The nanobody covers a largely helical surface of a hemerythrin-like domain-containing protein from a Campylobacteraceae bacterium, where aromatic and aliphatic side chains lie among charged and polar ones. All structures and binding effects described here come from computation, not measurement.

Target sequence: MREEQLPLVAVAEINNAHLEEMLMINRLEEAAERNDAETVSQMLGKLLEHTRSHFQEEEKRMEGSGYPAIREHKSEHERHLRELGFLQKHFDTHKDTKAVDVYIKGNLVAWFIHHTETMDKEAAEYMSQS

Starting nanobody: QVQLQESGGGLVQAGGSLRLSCAASGTSIKYKASGWYRQAPGKERELVASITFLGDTNYADSVKGRFTISRDNAKNTVYLQMNSLKPEDTAVYYCAVGREYSTRFGGEFAYWGQGTQVTVSS

Here is the predicted structure of the unmutated complex.
Amino acid sequence: MREEQLPLVAVAEINNAHLEEMLMINRLEEAAERNDAETVSQMLGKLLEHTRSHFQEEEKRMEGSGYPAIREHKSEHERHLRELGFLQKHFDTHKDTKAVDVYIKGNLVAWFIHHTETMDKEAAEYMSQS
Amino acid sequence: QVQLQESGGGLVQAGGSLRLSCAASGTSIKYKASGWYRQAPGKERELVASITFLGDTNYADSVKGRFTISRDNAKNTVYLQMNSLKPEDTAVYYCAVGREYSTRFGGEFAYWGQGTQVTVSS
Repeated sequence: MREEQLPLVAVAEINNAHLEEMLMINRLEEAAERNDAETVSQMLGKLLEHTRSHFQEEEKRMEGSGYPAIREHKSEHERHLRELGFLQKHFDTHKDTKAVDVYIKGNLVAWFIHHTETMDKEAAEYMSQS
Repeated sequence: QVQLQESGGGLVQAGGSLRLSCAASGTSIKYKASGWYRQAPGKERELVASITFLGDTNYADSVKGRFTISRDNAKNTVYLQMNSLKPEDTAVYYCAVGREYSTRFGGEFAYWGQGTQVTVSS
């Protein structure tokens, strides 16, 4: 995933977190493609930690601004963290680097772009006007 | 050519159990989402249960605690264990498999079986 494919929103801190996340996804994908299970394990853990931290920060901003659709946005964050947790559990059990590659290519990148362009964009526009 | 073959349907008394099977050929289910839908006469097809290729499951509220979706990748087969069956569970049950490597379900399934009748008598 190239930087020019990364959608931008009206809150700079969100864009910075997304850029960092994109770089982590790219490194994770490269490690999975070369069957580097140790690097996949390490990078998957870092991606989960970054994602959880980023969602918590974003949710604090939404709550502080009174963003009206925060409940639906948090629900999608919870669903995504659950999905990443299942990926991590599957990898920890099976060391299945192909599953990680399949997940990134078939699910994660599409979700990341769509979530940013829809829910994050709407929330960022609301929060930037406060 | 992708084919999904359901089996295990039939007539059962209320409170009974059935296990549905869906054998896939022409594609592997290992990295795909799988699901079971049902359609009663005069009603729209509804999602009953789904499972992602990572093992995350989802169920319709009406079947939670009674039905269990599972799969066996070595047999390329998806299952639906149906316990404590009710007359309201009477329907044609359809197996579905995603076309792409997807963790999502619903209208994103690409392949469908022919269906198997489940009839629950009171």

Numbering is sequential along each chain and follows no antibody scheme. Mutations are always in the binder, and each step is compared with the working design, the best so far.

Step 1, D56F+Y101V+S102Y, replaces CDR2 Asp56, which forms a salt bridge with target Arg82 and rests on Phe86. In CDR3, Tyr101 contacts target Val102 and hydrogen-bonds to Asn107 through backbone, while Ser102 grazes Asn107. Predicted affinity is much lower. No reliable binding mode emerges; lost charge pairing and crowding at binder position 102 are possible causes.

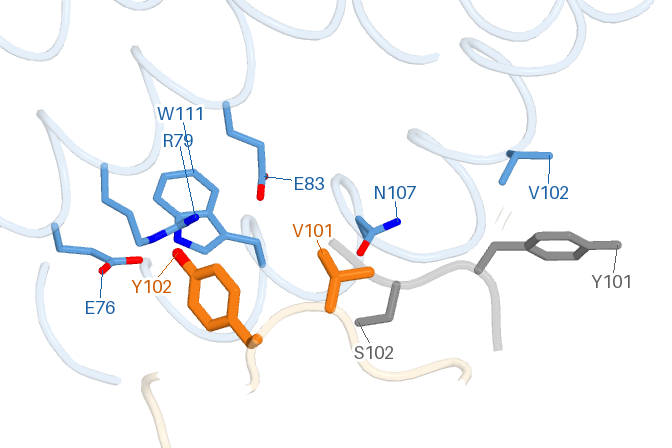
S102Y and Y101V overlaid on the earlier pose near target Val102 and Asn107, with old side chains gray, new ones orange and target residues blue. The close-ups each come from a single predicted structure, whose polar contacts are dashed; the description keeps to bonds found in a majority of the models.

Step 2 is Y31F+F53N+S102R. CDR1 Tyr31 hydrogen-bonds to target Asp96 and lies against Lys98, Ala99 and Val102. CDR2 Phe53 covers target Ala99, Val102 and Tyr103, and Ser102 borders Asn107. The set is predicted to be strongly deleterious. Its placement is uncertain, but phenylalanine lacks the hydroxyl offered to Asp96, and asparagine is a poor match for a nonpolar patch.

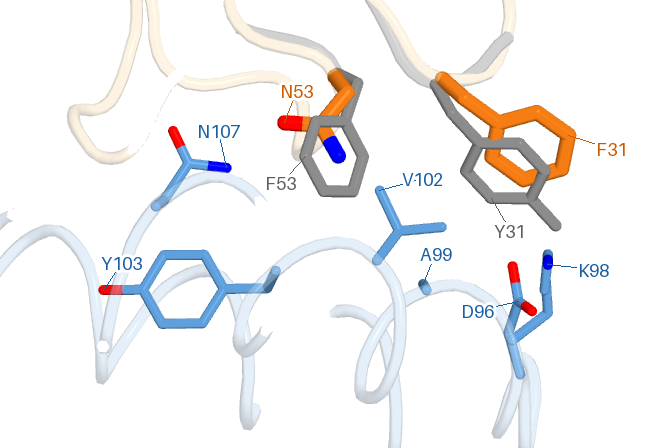
Y31F and F53N overlaid on the earlier pose near target Asp96, Ala99, Val102 and Tyr103.

Step 3, D56Y+Y101V+T103D, again alters the partners of target Arg82 and Val102, along with CDR3 Thr103, which hydrogen-bonds to target Glu83 and Asn107 and contacts Tyr103. Predicted affinity is far lower, with no dependable pose. An aspartate near Glu83 could be repelled, compounding the loss of the Arg82 salt bridge.

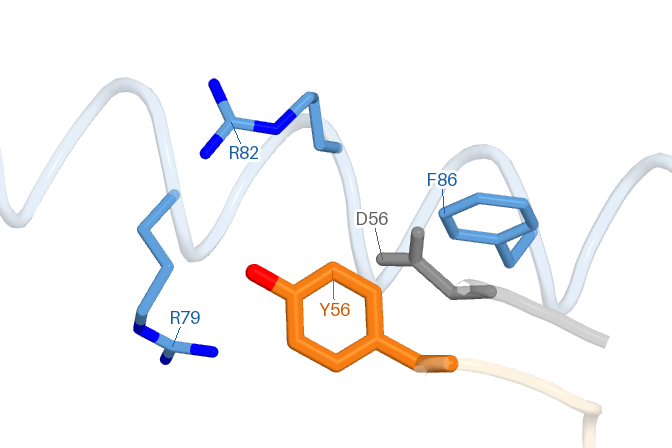
D56Y with target Arg79, Arg82 and Phe86.

Step 4, G98A+E100K+S102G, lies within CDR3, where Gly98 and Glu100 make no persistent target contact and Ser102 skims Asn107. Predicted affinity is higher, and this becomes the working design. Ala98 and Lys100 also lack steady contacts, while the Gly102 backbone hydrogen-bonds to Asn107. Tyr101 loses its bond to that residue, and Thr103 lets go of target Glu83 and Tyr103. The loop may settle more comfortably, though no single mutation can be credited.

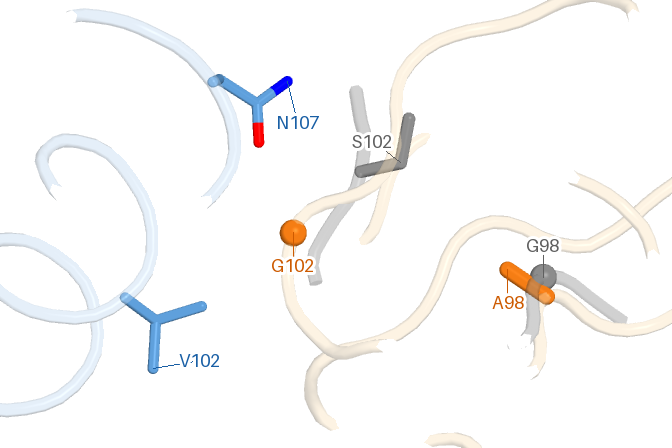
S102G and G98A with target Val102 and Asn107.

Step 5 is Y31M+L54R+G102D. Tyr31 bonds to target Asp96, CDR2 Leu54 nestles against Phe86, Leu87 and His90, and Gly102 bonds to Asn107. A large deleterious effect is predicted, and the complex cannot be modelled with confidence. Methionine cannot replace the hydroxyl, and arginine would bring charge into a mostly hydrophobic site.

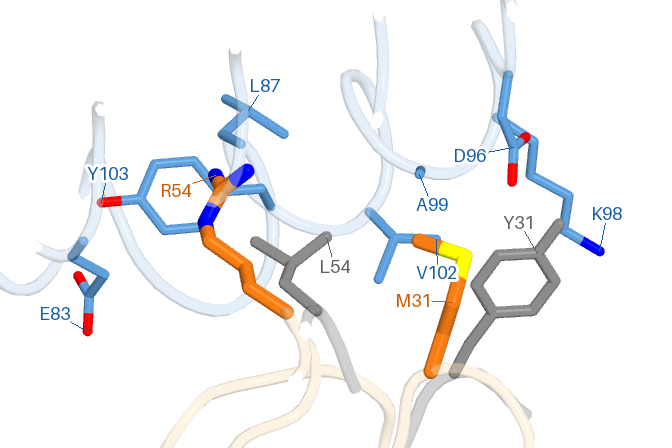
Y31M and L54R overlaid on the earlier pose near target Leu87, Asp96 and Tyr103.

Step 6, T57P+Y101P+E108D, changes CDR2 Thr57, which brushes target Arg82, Tyr101, which rests on Val102, and CDR3 Glu108, which has no stable contact. The combination is predicted to be beneficial and is carried forward. Pro57 still brushes Arg82, Pro101 lightly meets target Val102 and Gly106, and Asp108 remains unengaged. Binder Gly102 loses its hydrogen bond to Asn107. Contacts do not explain the gain; the prolines might stiffen the loops in a suitable shape.

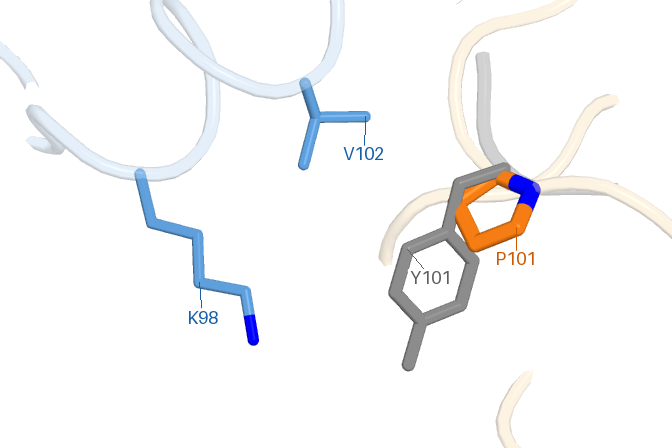
Y101P with target Lys98 and Val102.

Step 7, F53V+G55V+K100Q, involves Phe53 on target Ala99, Val102 and Tyr103, CDR2 Gly55 at the edge of Phe86, and Lys100, which has no lasting partner. Predicted affinity is much lower, and the pose is unresolved. Valine may be too small to replace the ring at 53 and too constrained to replace glycine at 55.

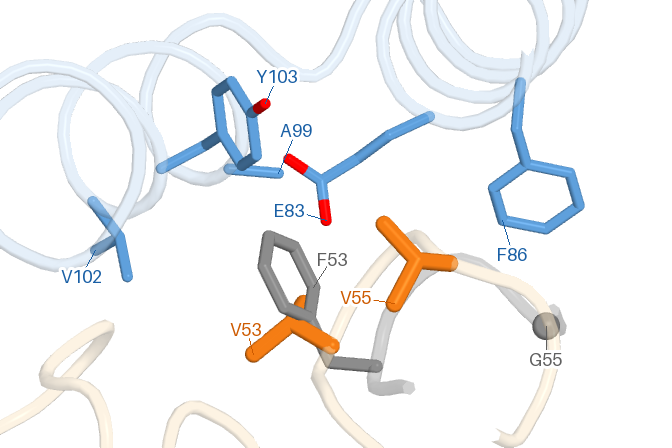
F53V and G55V with target Phe86, Ala99, Val102 and Tyr103.

Step 8 is G55T+P57G+T103G. Gly55 and Pro57 lightly touch target Phe86 and Arg82, respectively, and Thr103 now sits against target Gly106. These mutations are predicted to be highly deleterious. Gly103 makes backbone hydrogen bonds to target Gly106 and Asn107, and Pro101 closes onto Val102. However, Thr55 and Gly57 disengage, Leu54 leaves Phe86, and Asp56 loses Arg82. Disruption of CDR2 probably outweighs the new bonds.

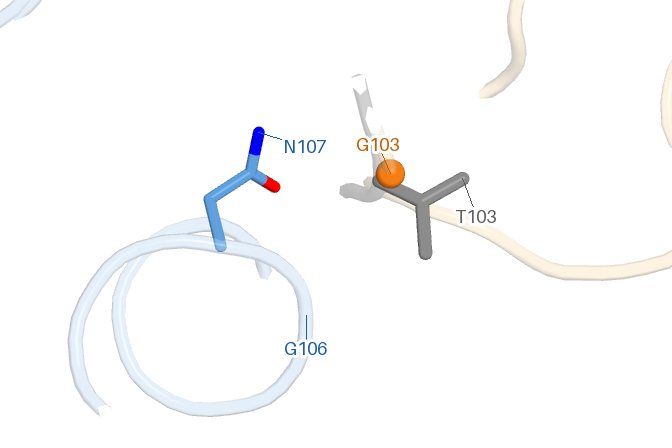
T103G with target Gly106 and Asn107.

Step 9, Y31K+D56N+P101S, replaces the partners of target Asp96 and Arg82, plus the proline bordering Val102 and Gly106. Predicted affinity is far lower, and no trustworthy pose is found. Asparagine keeps the shape of aspartate without its charge, and lysine gives up the aromatic ring; either could contribute.

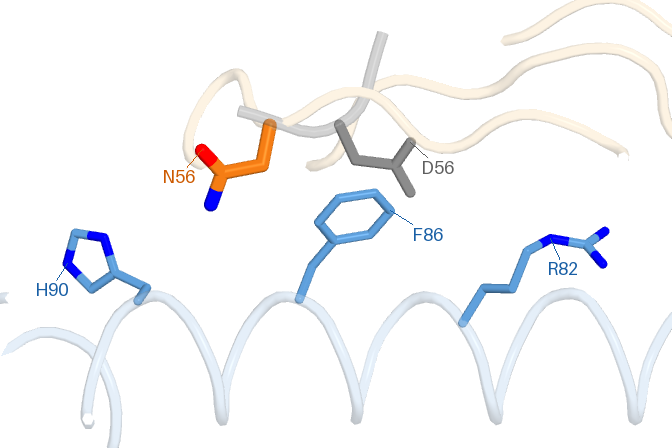
D56N with target Arg82, Phe86 and His90.

Step 10, Y31R+L54I+D56E, changes Tyr31 at target Asp96, Leu54 at Phe86, Leu87 and His90, and Asp56 at Arg82. The predicted effect is strongly deleterious. Arg31 forms a salt bridge with Asp96 and contacts Lys98, but not Ala99 or Val102. Ile54 retains the leucine's partners. Glu56 keeps the Arg82 bridge but approaches the like-charged target Glu83, and binder Arg104 slips off Arg79. Lost nonpolar contact and repulsion may outweigh the added ion pair.

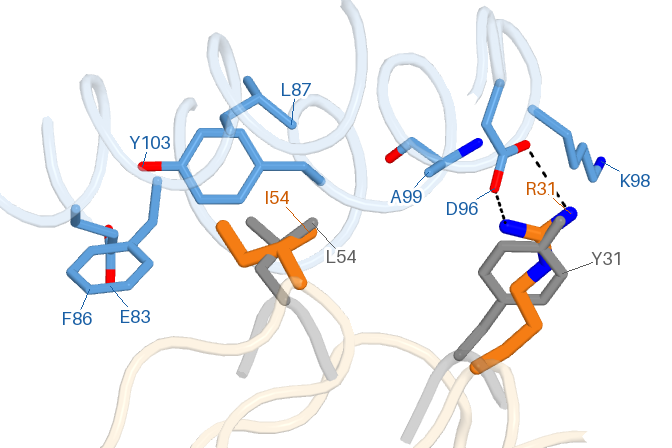
L54I and Y31R with target Phe86, Leu87, Asp96 and Lys98.

Step 11, L54Y+D56W+G102S, alters Leu54 and Asp56, both against target Phe86, and Gly102, which skirts Val102, Gly106 and Asn107. Predicted affinity is lower. Tyr54 keeps the leucine's contacts, reaches target Tyr103 and hydrogen-bonds to Glu83, while Trp56 spreads over Arg79, Arg82, Glu83 and Phe86. Ser102 bonds to Asn107, binder Lys30 pairs with Asp96, and Pro101 presses on Val102. These gains may only partly offset the missing Arg82 salt bridge.

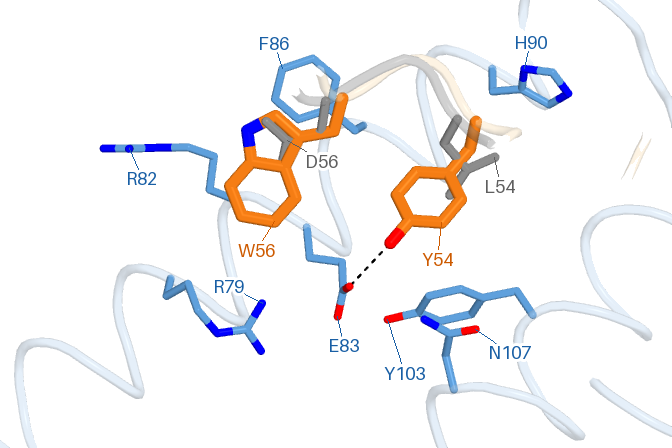
L54Y and D56W with target Arg82, Glu83, Phe86 and Tyr103.

Step 12, D56T+G102F+T103I, replaces the aspartate paired with target Arg82, the glycine near Asn107 and the threonine against Gly106. It is predicted to be very deleterious, with no credible placement. Besides the lost charge, crowding is plausible, since every variant with a residue larger than serine at binder position 102 lacks a reliable pose.

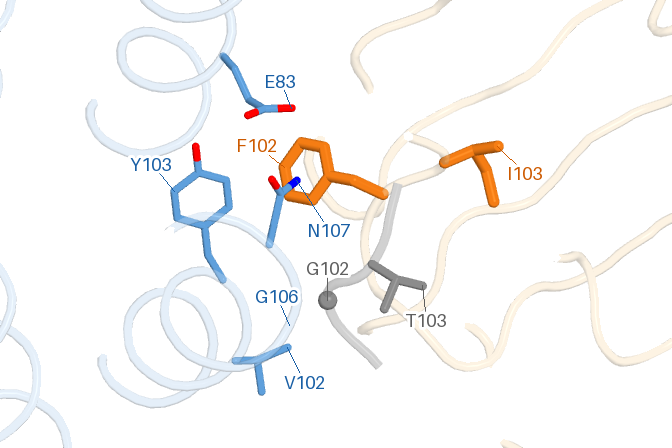
G102F and T103I overlaid on the earlier pose near target Val102, Gly106 and Asn107.

Step 13 is L54W+G55Y+T103Y. Leu54 occupies the site at target Phe86, Leu87 and His90, Gly55 grazes Phe86, and Thr103 meets Gly106. Predicted affinity is much lower. Trp54 extends to target Glu83, Tyr103 and Asn107, Tyr55 contacts His90, and binder Gly102 regains its bond to Asn107. Yet the binder's new Tyr103 only skims target Gly106, and Asp56 and Arg104 lose close packing with Arg82 and Arg79, respectively. The large rings may displace neighboring contacts.

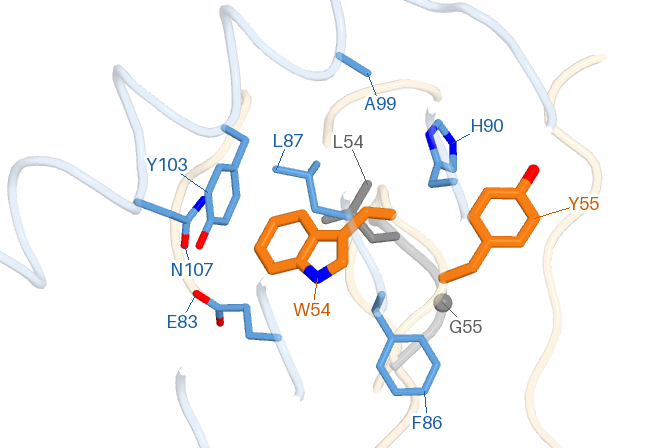
L54W and G55Y with target Phe86, Leu87, His90 and Tyr103.

Step 14, F53W+L54N+R104H, changes Phe53 on target Ala99, Val102 and Tyr103, Leu54 beside Leu87, and CDR3 Arg104, which lies against Arg79 despite their like charges. A strongly deleterious effect is predicted, and the binding mode is indeterminate. Tryptophan may overfill its site, while asparagine would weaken hydrophobic contact.

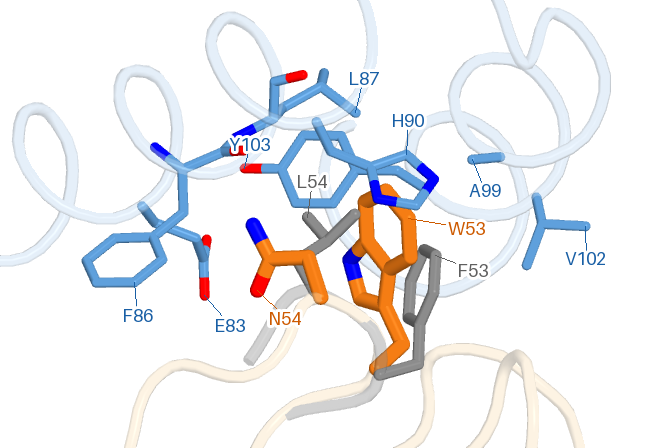
F53W and L54N overlaid on the earlier pose near target Phe86, Leu87, Val102 and Tyr103.

Step 15, T52N+P101Y+G106R, replaces CDR2 Thr52 and CDR3 Gly106, neither in steady contact, and Pro101, which brushes target Val102 and Gly106. Predicted affinity is far lower. Asn52 grazes target Glu83, Tyr101 again rests on Val102, Arg106 finds no partner, and Arg104 loses its packing with Arg79. These modest shifts do not explain so large a drop, which may reflect loop conformation.

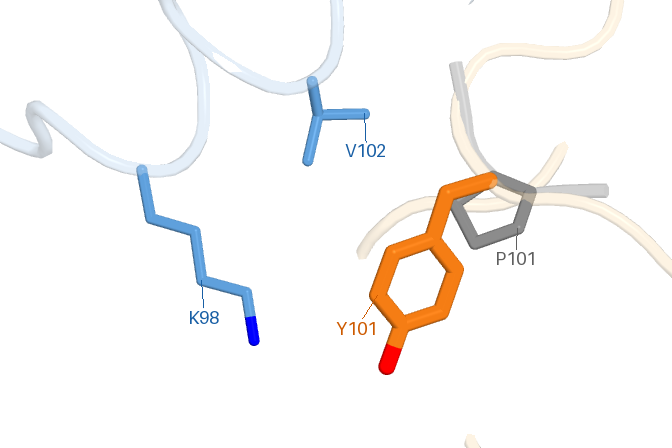
P101Y with target Lys98 and Val102.

The best design comes from step 6 and carries T57P+G98A+E100K+Y101P+S102G+E108D. Its interface is modelled confidently, and its predicted affinity is much higher than that of the starting nanobody.

Final nanobody: QVQLQESGGGLVQAGGSLRLSCAASGTSIKYKASGWYRQAPGKERELVASITFLGDPNYADSVKGRFTISRDNAKNTVYLQMNSLKPEDTAVYYCAVARKPGTRFGGDFAYWGQGTQVTVSS

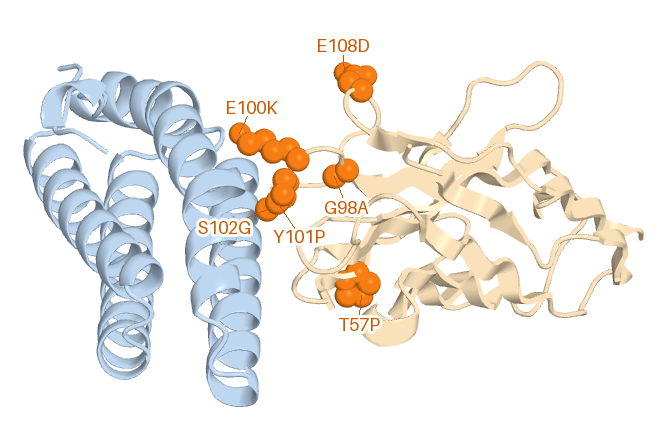
The final complex, with the target pale blue, the binder pale orange and side chains differing from the start as orange spheres.

Because mutations always come in groups, individual preferences remain inferences. The predictions favor tyrosine at binder position 31, bonding to target Asp96 while covering Lys98, Ala99 and Val102. They favor phenylalanine at 53 over target Ala99, Val102 and Tyr103, leucine at 54 against Phe86, Leu87 and His90, and a short acidic side chain at 56 that pairs with Arg82 while staying clear of Glu83. Binder Thr103 and Arg104 complete the interface at target Gly106 and Arg79.

Around this core, the predictions favor glycine at binder positions 55 and 102 and proline at 57 and 101. They disfavor polar or charged replacements at 53 and 54, bulk at 102, loss of the charge at 56, and large rings that add contacts at the expense of existing ones.